Designing a nanobody against a MaoC-like protein

The target is a MaoC-like domain-containing protein from Actinomycetes, possibly just one domain of the full protein. The site is a patch of beta strands and the loops around them.

Target sequence: MPRAFEDFRIGDVFDLGARKVTHEEIVRFAREYDPQPRHLGGGDLIASGWHVTAMFMRLYADEVLRHADAEVSPGVDELRWLRPVRPGDVLTGRVTVLGAAASLTRPDCGVLQQRGEFLDQEDRPVMRVVLYGLMRRRGS

Starting nanobody: QVQLQESGGGLVQAGGSLRLSCVASGRVPDNTLFVWFRQAPGKERKFVAAIDPEETKYAESVKGRFTISRDNAKNTVHLQMNSLKPEDTAVYYCHSFNADVYRQYWGKGTQVTVSS

Predicted complex (target, then binder):
């Protein structure tokens, strides 16, 4: 059964697993979406911040949203890119529930406020985002 | 625009009590969730207690010792902390979140130090 709004509690932590970042994907993303020299392969190559965010979103979708009765997200509150991400880095995803409250405008849903994080192989934060998720209430 | 200010922190011996306050200024809708978090040095922020019009919630580590309450007339949330332990030492942050406007606010925190 997918998780309903009531199945999420403030303070819950979801481990999203890890993924390795490759040189090829950094350049591929940059060519399509963020074609800055530092993302295209000259010198000290680093991933676009938007690419890092997309990698996080994929883990979040697979590990949280696939198993939840979720509606379309209304957006994010805060997104920070805290450290460069380079080929060979291993990024581990984590989500912490910061808030959970009923919605007056969507009474069939509650709203989760979540902090998403990517950590590198040395457990240093590389990206942090505050996500809002609408989750259907049980029996709705 | 909401601004949150915590007060009531300090130094107390183990077994003692403190009462934290969080005063919200600005427009605060009735359905706003207020949450206390705490952060020990070198650790992540951890959930302590939450209150909205429907219910209160507590972390297991503080149940029976801490009580959250709200004074709507003064836009103030309190955290009564009894039977304090050294493990409760942390900066305590007031947090607010409203599910209909997708806005959050944090206070600057108040230090609580519990000595053995």
């Amino acid at each position: 059964m997918p998780r309903a709004f009531e199945d999420f509690r403030i303070g819950d932590v979801f481990d999203l697993g890890a993924r390795k970042v490759t040189h090829e994907e950094i350049v591929r993303f940059a060519r399509e979406y963020d074609p800055q020299p530092r993302h295209l392969g000259g010198g000290d190559l680093i991933a676009s911040g938007w690419h890092v965010t997309a990698m996080f979103m994929r883990l979040y979708a697979d590990e949280v949203l696939r198993h939840a009765d979720a509606e379309v997200s209304p957006g994010v509150d805060e997104l920070r890119w805290l450290r460069p991400v380079r080929p060979g880095d291993v990024l581990t995803g984590r989500v912490t529930v910061l808030g959970a409250a009923a919605s007056l405008t969507r009474p069939d849903c509650g709203v989760l406020q979540q902090r998403g994080e990517f950590l590198d192989q040395e457990d240093r934060p590389v990206m942090r985002v505050v996500l809002y998720g609408l989750m259907r209430r049980r029996g709705s | 625009q909401v601004q949150l200010q915590e007060s009531g922190g300090g130094l107390v011996q183990a077994g003692g009590s403190l009462r934290l306050s969080c005063v919200a200024s600005g427009r605060v809708p009735d359905n706003t969730l207020f949450v206390w978090f705490r952060q020990a040095p070198g650790k992540e922020r951890k959930f302590v207690a939450a209150i909205d019009p429907e219910e209160t919630k507590y972390a297991e580590s503080v149940k029976g010792r801490f009580t959250i309450s709200r004074d709507n007339a003064k836009n103030t949330v309190h955290l009564q902390m009894n039977s304090l332990k050294p493990e409760d030492t942390a900066v305590y942050y007031c947090h607010s979140f409203n599910a209909d406007v997708y806005r959050q606010y944090w206070g600057k925190g108040t230090q609580v130090t519990v000595s053995s």

All structures here are computed, and every verdict on binding comes from prediction rather than measurement. Residues are numbered sequentially along each chain, not by an antibody scheme. Each design mutates the parent, meaning the best nanobody so far, and is compared with it.

1. What do Asn31Asp and Leu33Tyr do in the nanobody's CDR1 loop? Asn31 rests against target Leu104, and Leu33 against target Ile10, Gly99 and Ala100. Prediction: the pair strongly destabilizes the complex. No reliable binding arrangement emerges. A charge beside leucine or a large ring against this nonpolar surface could be responsible.

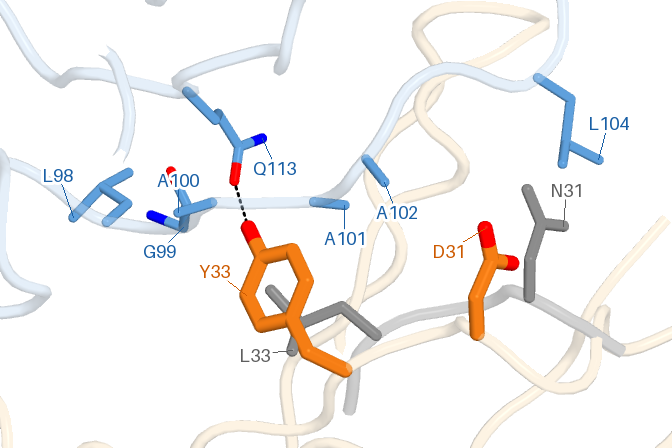
Leu33Tyr and Asn31Asp near target Gly99, Ala100 and Leu104, with old side chains gray, new ones orange and target residues blue. Dashes in these pictures mark polar contacts in a single prediction; only those that persist from model to model count as bonds in the text.

2. How does the parent take Val35Met with Phe97Leu? Val35 in CDR1 touches target Ile10, while Phe97 in CDR3 spreads across target Gly99, Ala101, Val111, Gln113 and Tyr132. Prediction: the design comes out far behind. Its placement is uncertain. Both positions stay hydrophobic, so shape probably matters too.

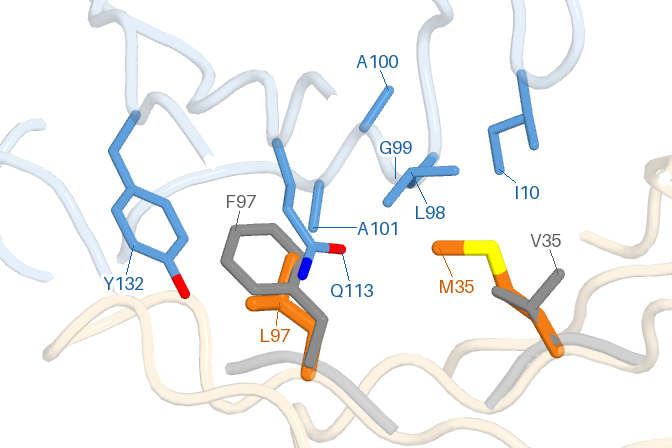
Phe97Leu and Val35Met, overlaid on the parent's pose, near target Ile10, Gly99 and Tyr132.

3. What happens with Ala50Met and Glu54Phe in CDR2? Ala50 only grazes target Ile10, and Glu54 just reaches target Ala102. Prediction: the combination is highly deleterious. The nanobody finds no dependable fit. Crowding is possible, though the original light contacts explain little.

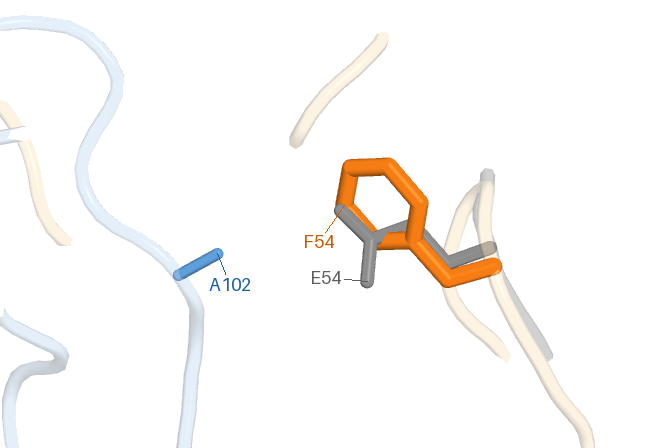
Glu54Phe beside target Ala102.

4. How does Asn31Asp fare when paired with Leu33Met? Again, Asn31 meets target Leu104, and Leu33 meets target Ile10, Gly99 and Ala100. Prediction: this design falls behind the parent. Its contacts are unresolved. The loss is smaller than in design 1, suggesting that flexible methionine is less disruptive than tyrosine here.

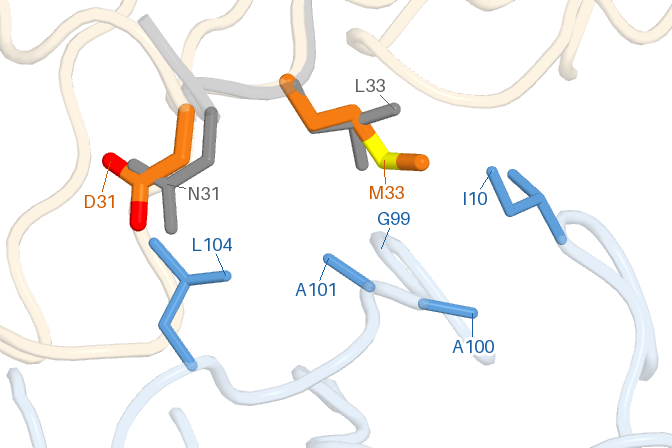
Leu33Met and Asn31Asp near target Ile10, Ala100 and Leu104.

5. What follows from His95Ser and Tyr102Pro in CDR3? His95 hydrogen-bonds to target Gln113, and Tyr102 lies against target Pro74, Val111, Tyr132 and Leu134. Prediction: the complex is greatly destabilized. No trustworthy pose appears. Serine may be too short to reach Gln113, while proline gives up the aromatic surface and constrains the backbone.

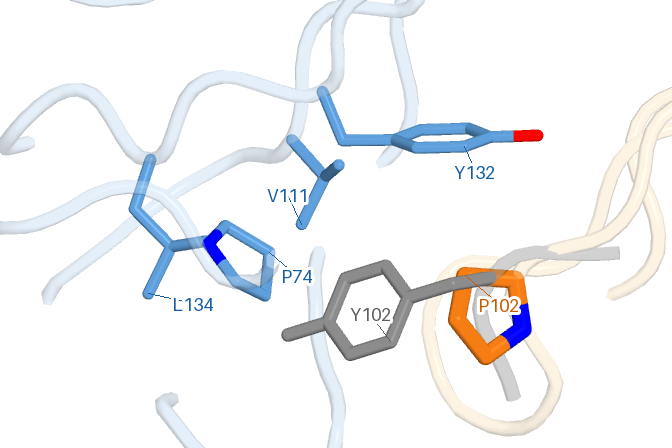
Tyr102Pro, overlaid on the parent's pose, near target Pro74, Val111, Tyr132 and Leu134.

6. What is the effect of Asp100Tyr alone? Asp100 in CDR3 nestles against the target's Ser103–Thr105 loop, hydrogen-bonding to Ser103 and Thr105 and to the backbone of Leu104 and Thr105. Prediction: the mutation is strongly deleterious. The model cannot place the nanobody with confidence. A compact carboxylate can accept several hydrogen bonds at once, which a bulky tyrosine probably cannot reproduce.

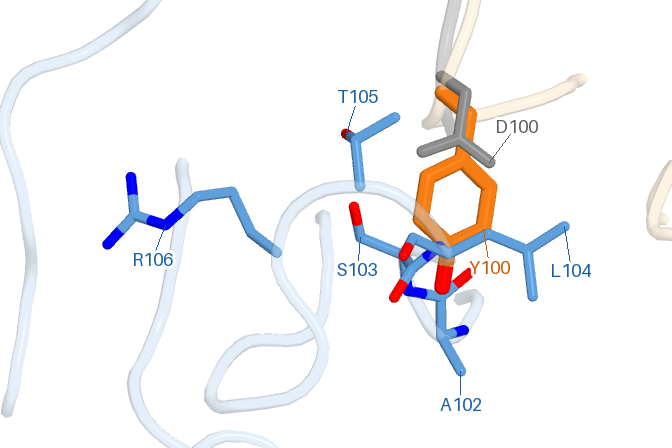
Asp100Tyr, overlaid on the parent's pose, beside target Ser103, Leu104 and Thr105.

7. How do two tryptophans, Val35Trp and Glu54Trp, compare with the parent? Val35 contacts target Ile10, and Glu54 brushes target Ala102. Prediction: the pair is deleterious. The docking is uncertain. Tryptophan may be too large for the valine's space, but either mutation could be the cause.

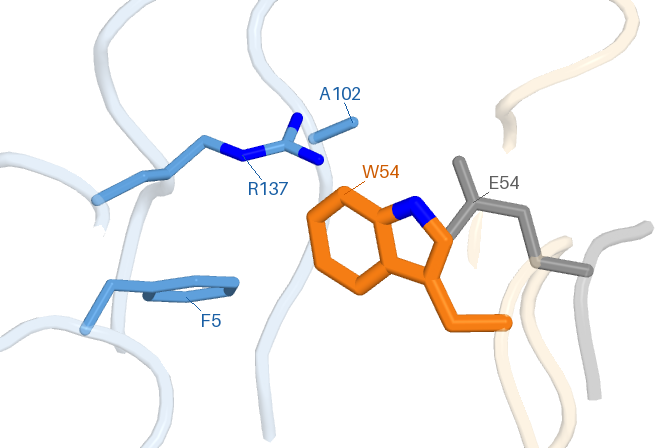
Glu54Trp with target Phe5, Ala102 and Arg137.

8. What comes of combining Leu33Met and Phe97Leu? Leu33 covers target Ile10, Gly99 and Ala100, and Phe97 spans the strands from target Gly99 to Tyr132. Prediction: the design trails the parent by a wide margin. No convincing complex forms in the model. These side chains share target Gly99, so reshaping both may loosen one continuous patch.

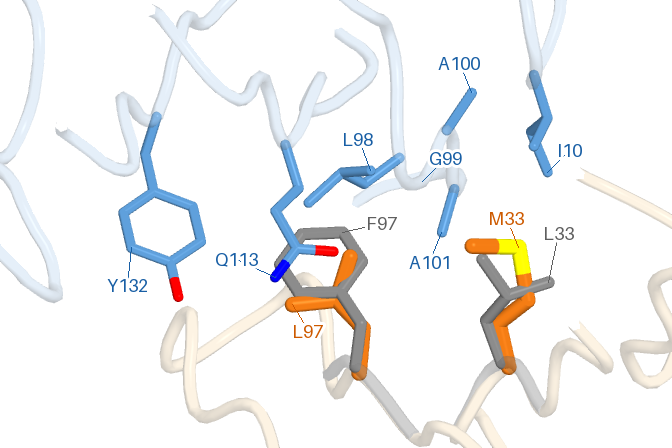
Phe97Leu and Leu33Met, overlaid on the parent's pose, near target Ile10, Gly99 and Tyr132.

9. What about Pro29Ser in CDR1 with Asn98Asp in CDR3? Neither original residue touches the target consistently. Prediction: together they destabilize the complex severely. The binding mode becomes unclear, and direct contacts offer no explanation. A change in loop shape or charge is one possibility.

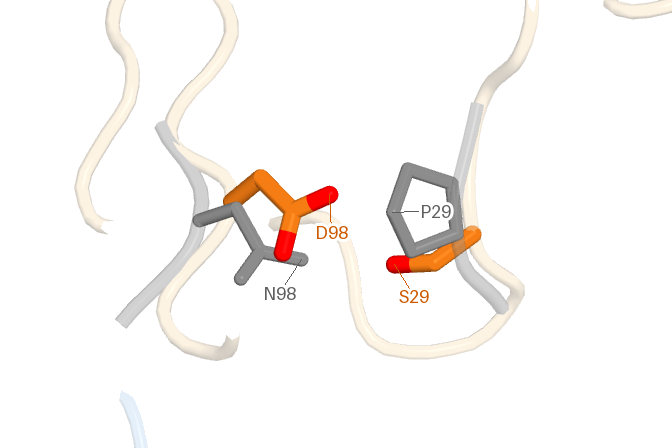
Pro29Ser and Asn98Asp, overlaid on the parent's pose, with no target residue close enough to show.

10. What does Val35Met do by itself? The parent's valine sits against target Ile10. Prediction: the single mutation is deleterious. It leaves no reliable pose. As with tryptophan in design 7, a larger side chain may not fit. The steeper drop in design 2 suggests that Phe97Leu adds a cost of its own.

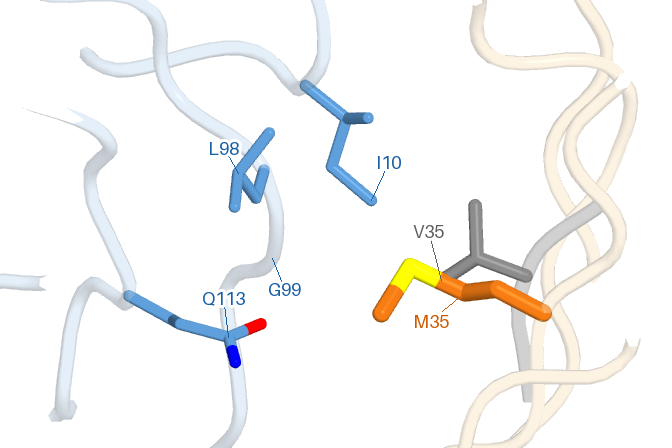
Val35Met near target Ile10, Leu98, Gly99 and Gln113.

11. How does CDR3 respond to Ala99Trp and Tyr102Leu? Ala99 tucks against target Ala101 and Val111, and Tyr102 covers target Pro74, Val111, Tyr132 and Leu134. Prediction: this design lands well behind the parent. Its position on the target is unsettled. Tryptophan may overfill a small space, and leucine may cover too little of the tyrosine's patch.

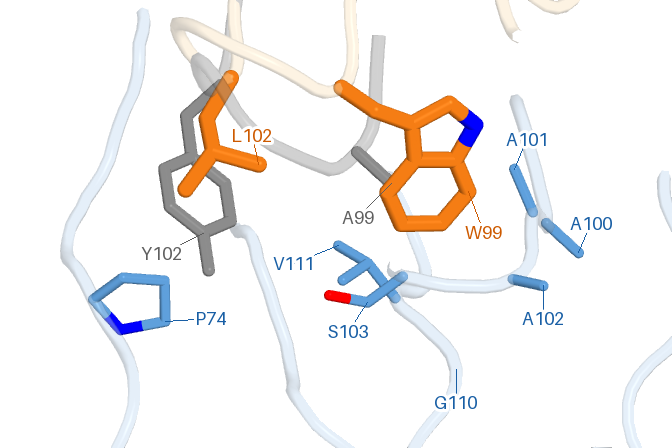
Tyr102Leu and Ala99Trp, overlaid on the parent's pose, near target Pro74, Ala101 and Val111.

12. Where do Leu33Val and Tyr102Glu take the design? Leu33 leans on target Ile10, Gly99 and Ala100, and Tyr102 on the patch around target Val111 and Leu134. Prediction: the pair is very deleterious. No firm arrangement is found. Valine shortens a hydrophobic contact, while glutamate brings charge to a largely nonpolar surface, and either could hurt.

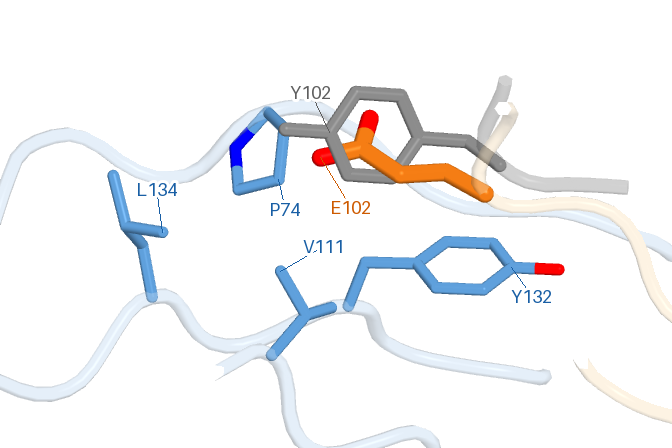
Tyr102Glu near target Pro74, Val111, Tyr132 and Leu134.

13. What does Thr32Asp change? Thr32 in CDR1 has no persistent contact with the target. Prediction: the mutation is roughly neutral, and the parent is kept. Aspartate makes no lasting contact either, although the nanobody adopts a different pose, so the tie need not reflect the same interface.

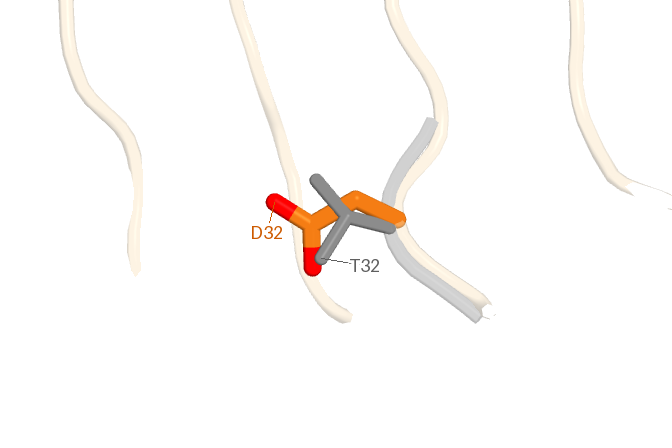
Thr32Asp, with the parent overlaid on the new pose and no target residue close enough to show.

14. What results from Pro29Tyr in CDR1 and Arg103Lys in CDR3? Neither Pro29 nor Arg103 holds a regular contact with the target. Prediction: the pair strongly stabilizes the complex, and this design becomes the parent. The new side chains also lack consistent contacts, but the nanobody's Gln104 now rests against target Val130. That hardly explains so large a gain. The loops may settle differently, and neither mutation can be credited alone.

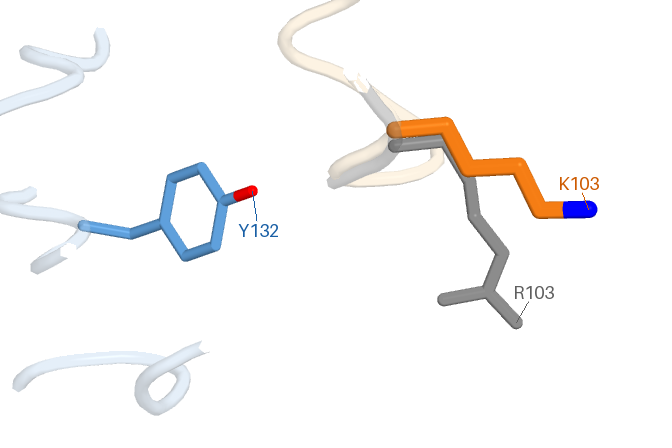
Arg103Lys near target Tyr132.

15. What does Gln104Gly do to this parent? Gln104 in CDR3 hydrogen-bonds to target Glu78 and Gln113 and lies against Gln113 and Val130. Prediction: the mutation is beneficial and is carried forward. Glycine only skims target Gln113 and Tyr132, but the nanobody's Lys103 gains a salt bridge to target Asp77. Its Phe97 and Tyr102 also recover their starting contacts with target Gly99 and Leu134, respectively. The extra room or flexibility probably lets CDR3 sit better, outweighing the lost hydrogen bonds.

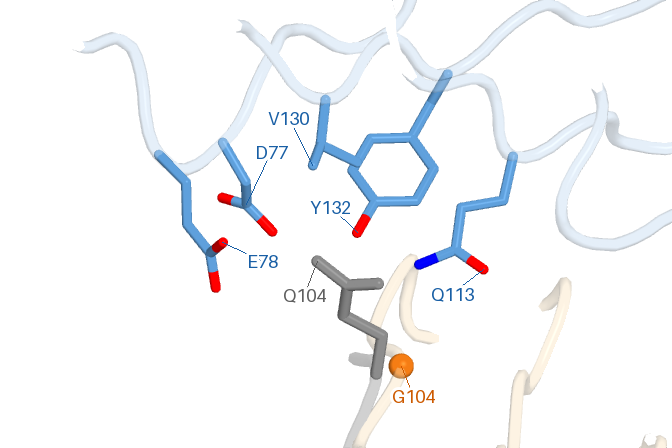
Gln104Gly among target Asp77, Glu78, Gln113, Val130 and Tyr132.

Design 15 is the best overall, carrying Pro29Tyr, Arg103Lys and Gln104Gly. It comes out far ahead of the starting nanobody in the prediction, with a confidently modelled interface.

Final nanobody: QVQLQESGGGLVQAGGSLRLSCVASGRVYDNTLFVWFRQAPGKERKFVAAIDPEETKYAESVKGRFTISRDNAKNTVHLQMNSLKPEDTAVYYCHSFNADVYKGYWGKGTQVTVSS

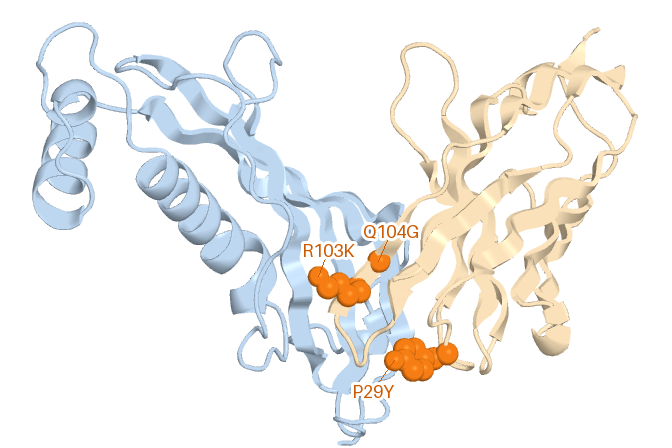
The whole final complex, with the target pale blue, the nanobody pale orange and side chains that differ from the start as orange spheres.

What does this target want from a binder? The predictions favor keeping a closely fitted hydrophobic face. In CDR3, that means aromatic Phe97 and Tyr102 across the strands, with small Ala99 against target Ala101 and Val111. The nanobody's Leu33, Val35 and Phe47 cover target Ile10, while its Phe37 and Trp106 meet target Leu98. Several of these preferences rest on paired mutations, and those framework residues are untested.

Polar contacts complete the modelled interface. Asp100 has the clearest support, as a compact hydrogen-bond acceptor for the target's Ser103–Thr105 loop. The nanobody's His95 bonds to target Gln113, and its Glu44 and Lys103 pair with target Arg94 and Asp77, respectively.

The predictions argue against enlarging Val35 or putting tyrosine at 100 and, less directly, against bulkier CDR2 residues or losing the rings at 97 and 102. They favor leaving those positions intact and adjusting the surrounding loops, with Tyr29 and Lys103 together and glycine at 104.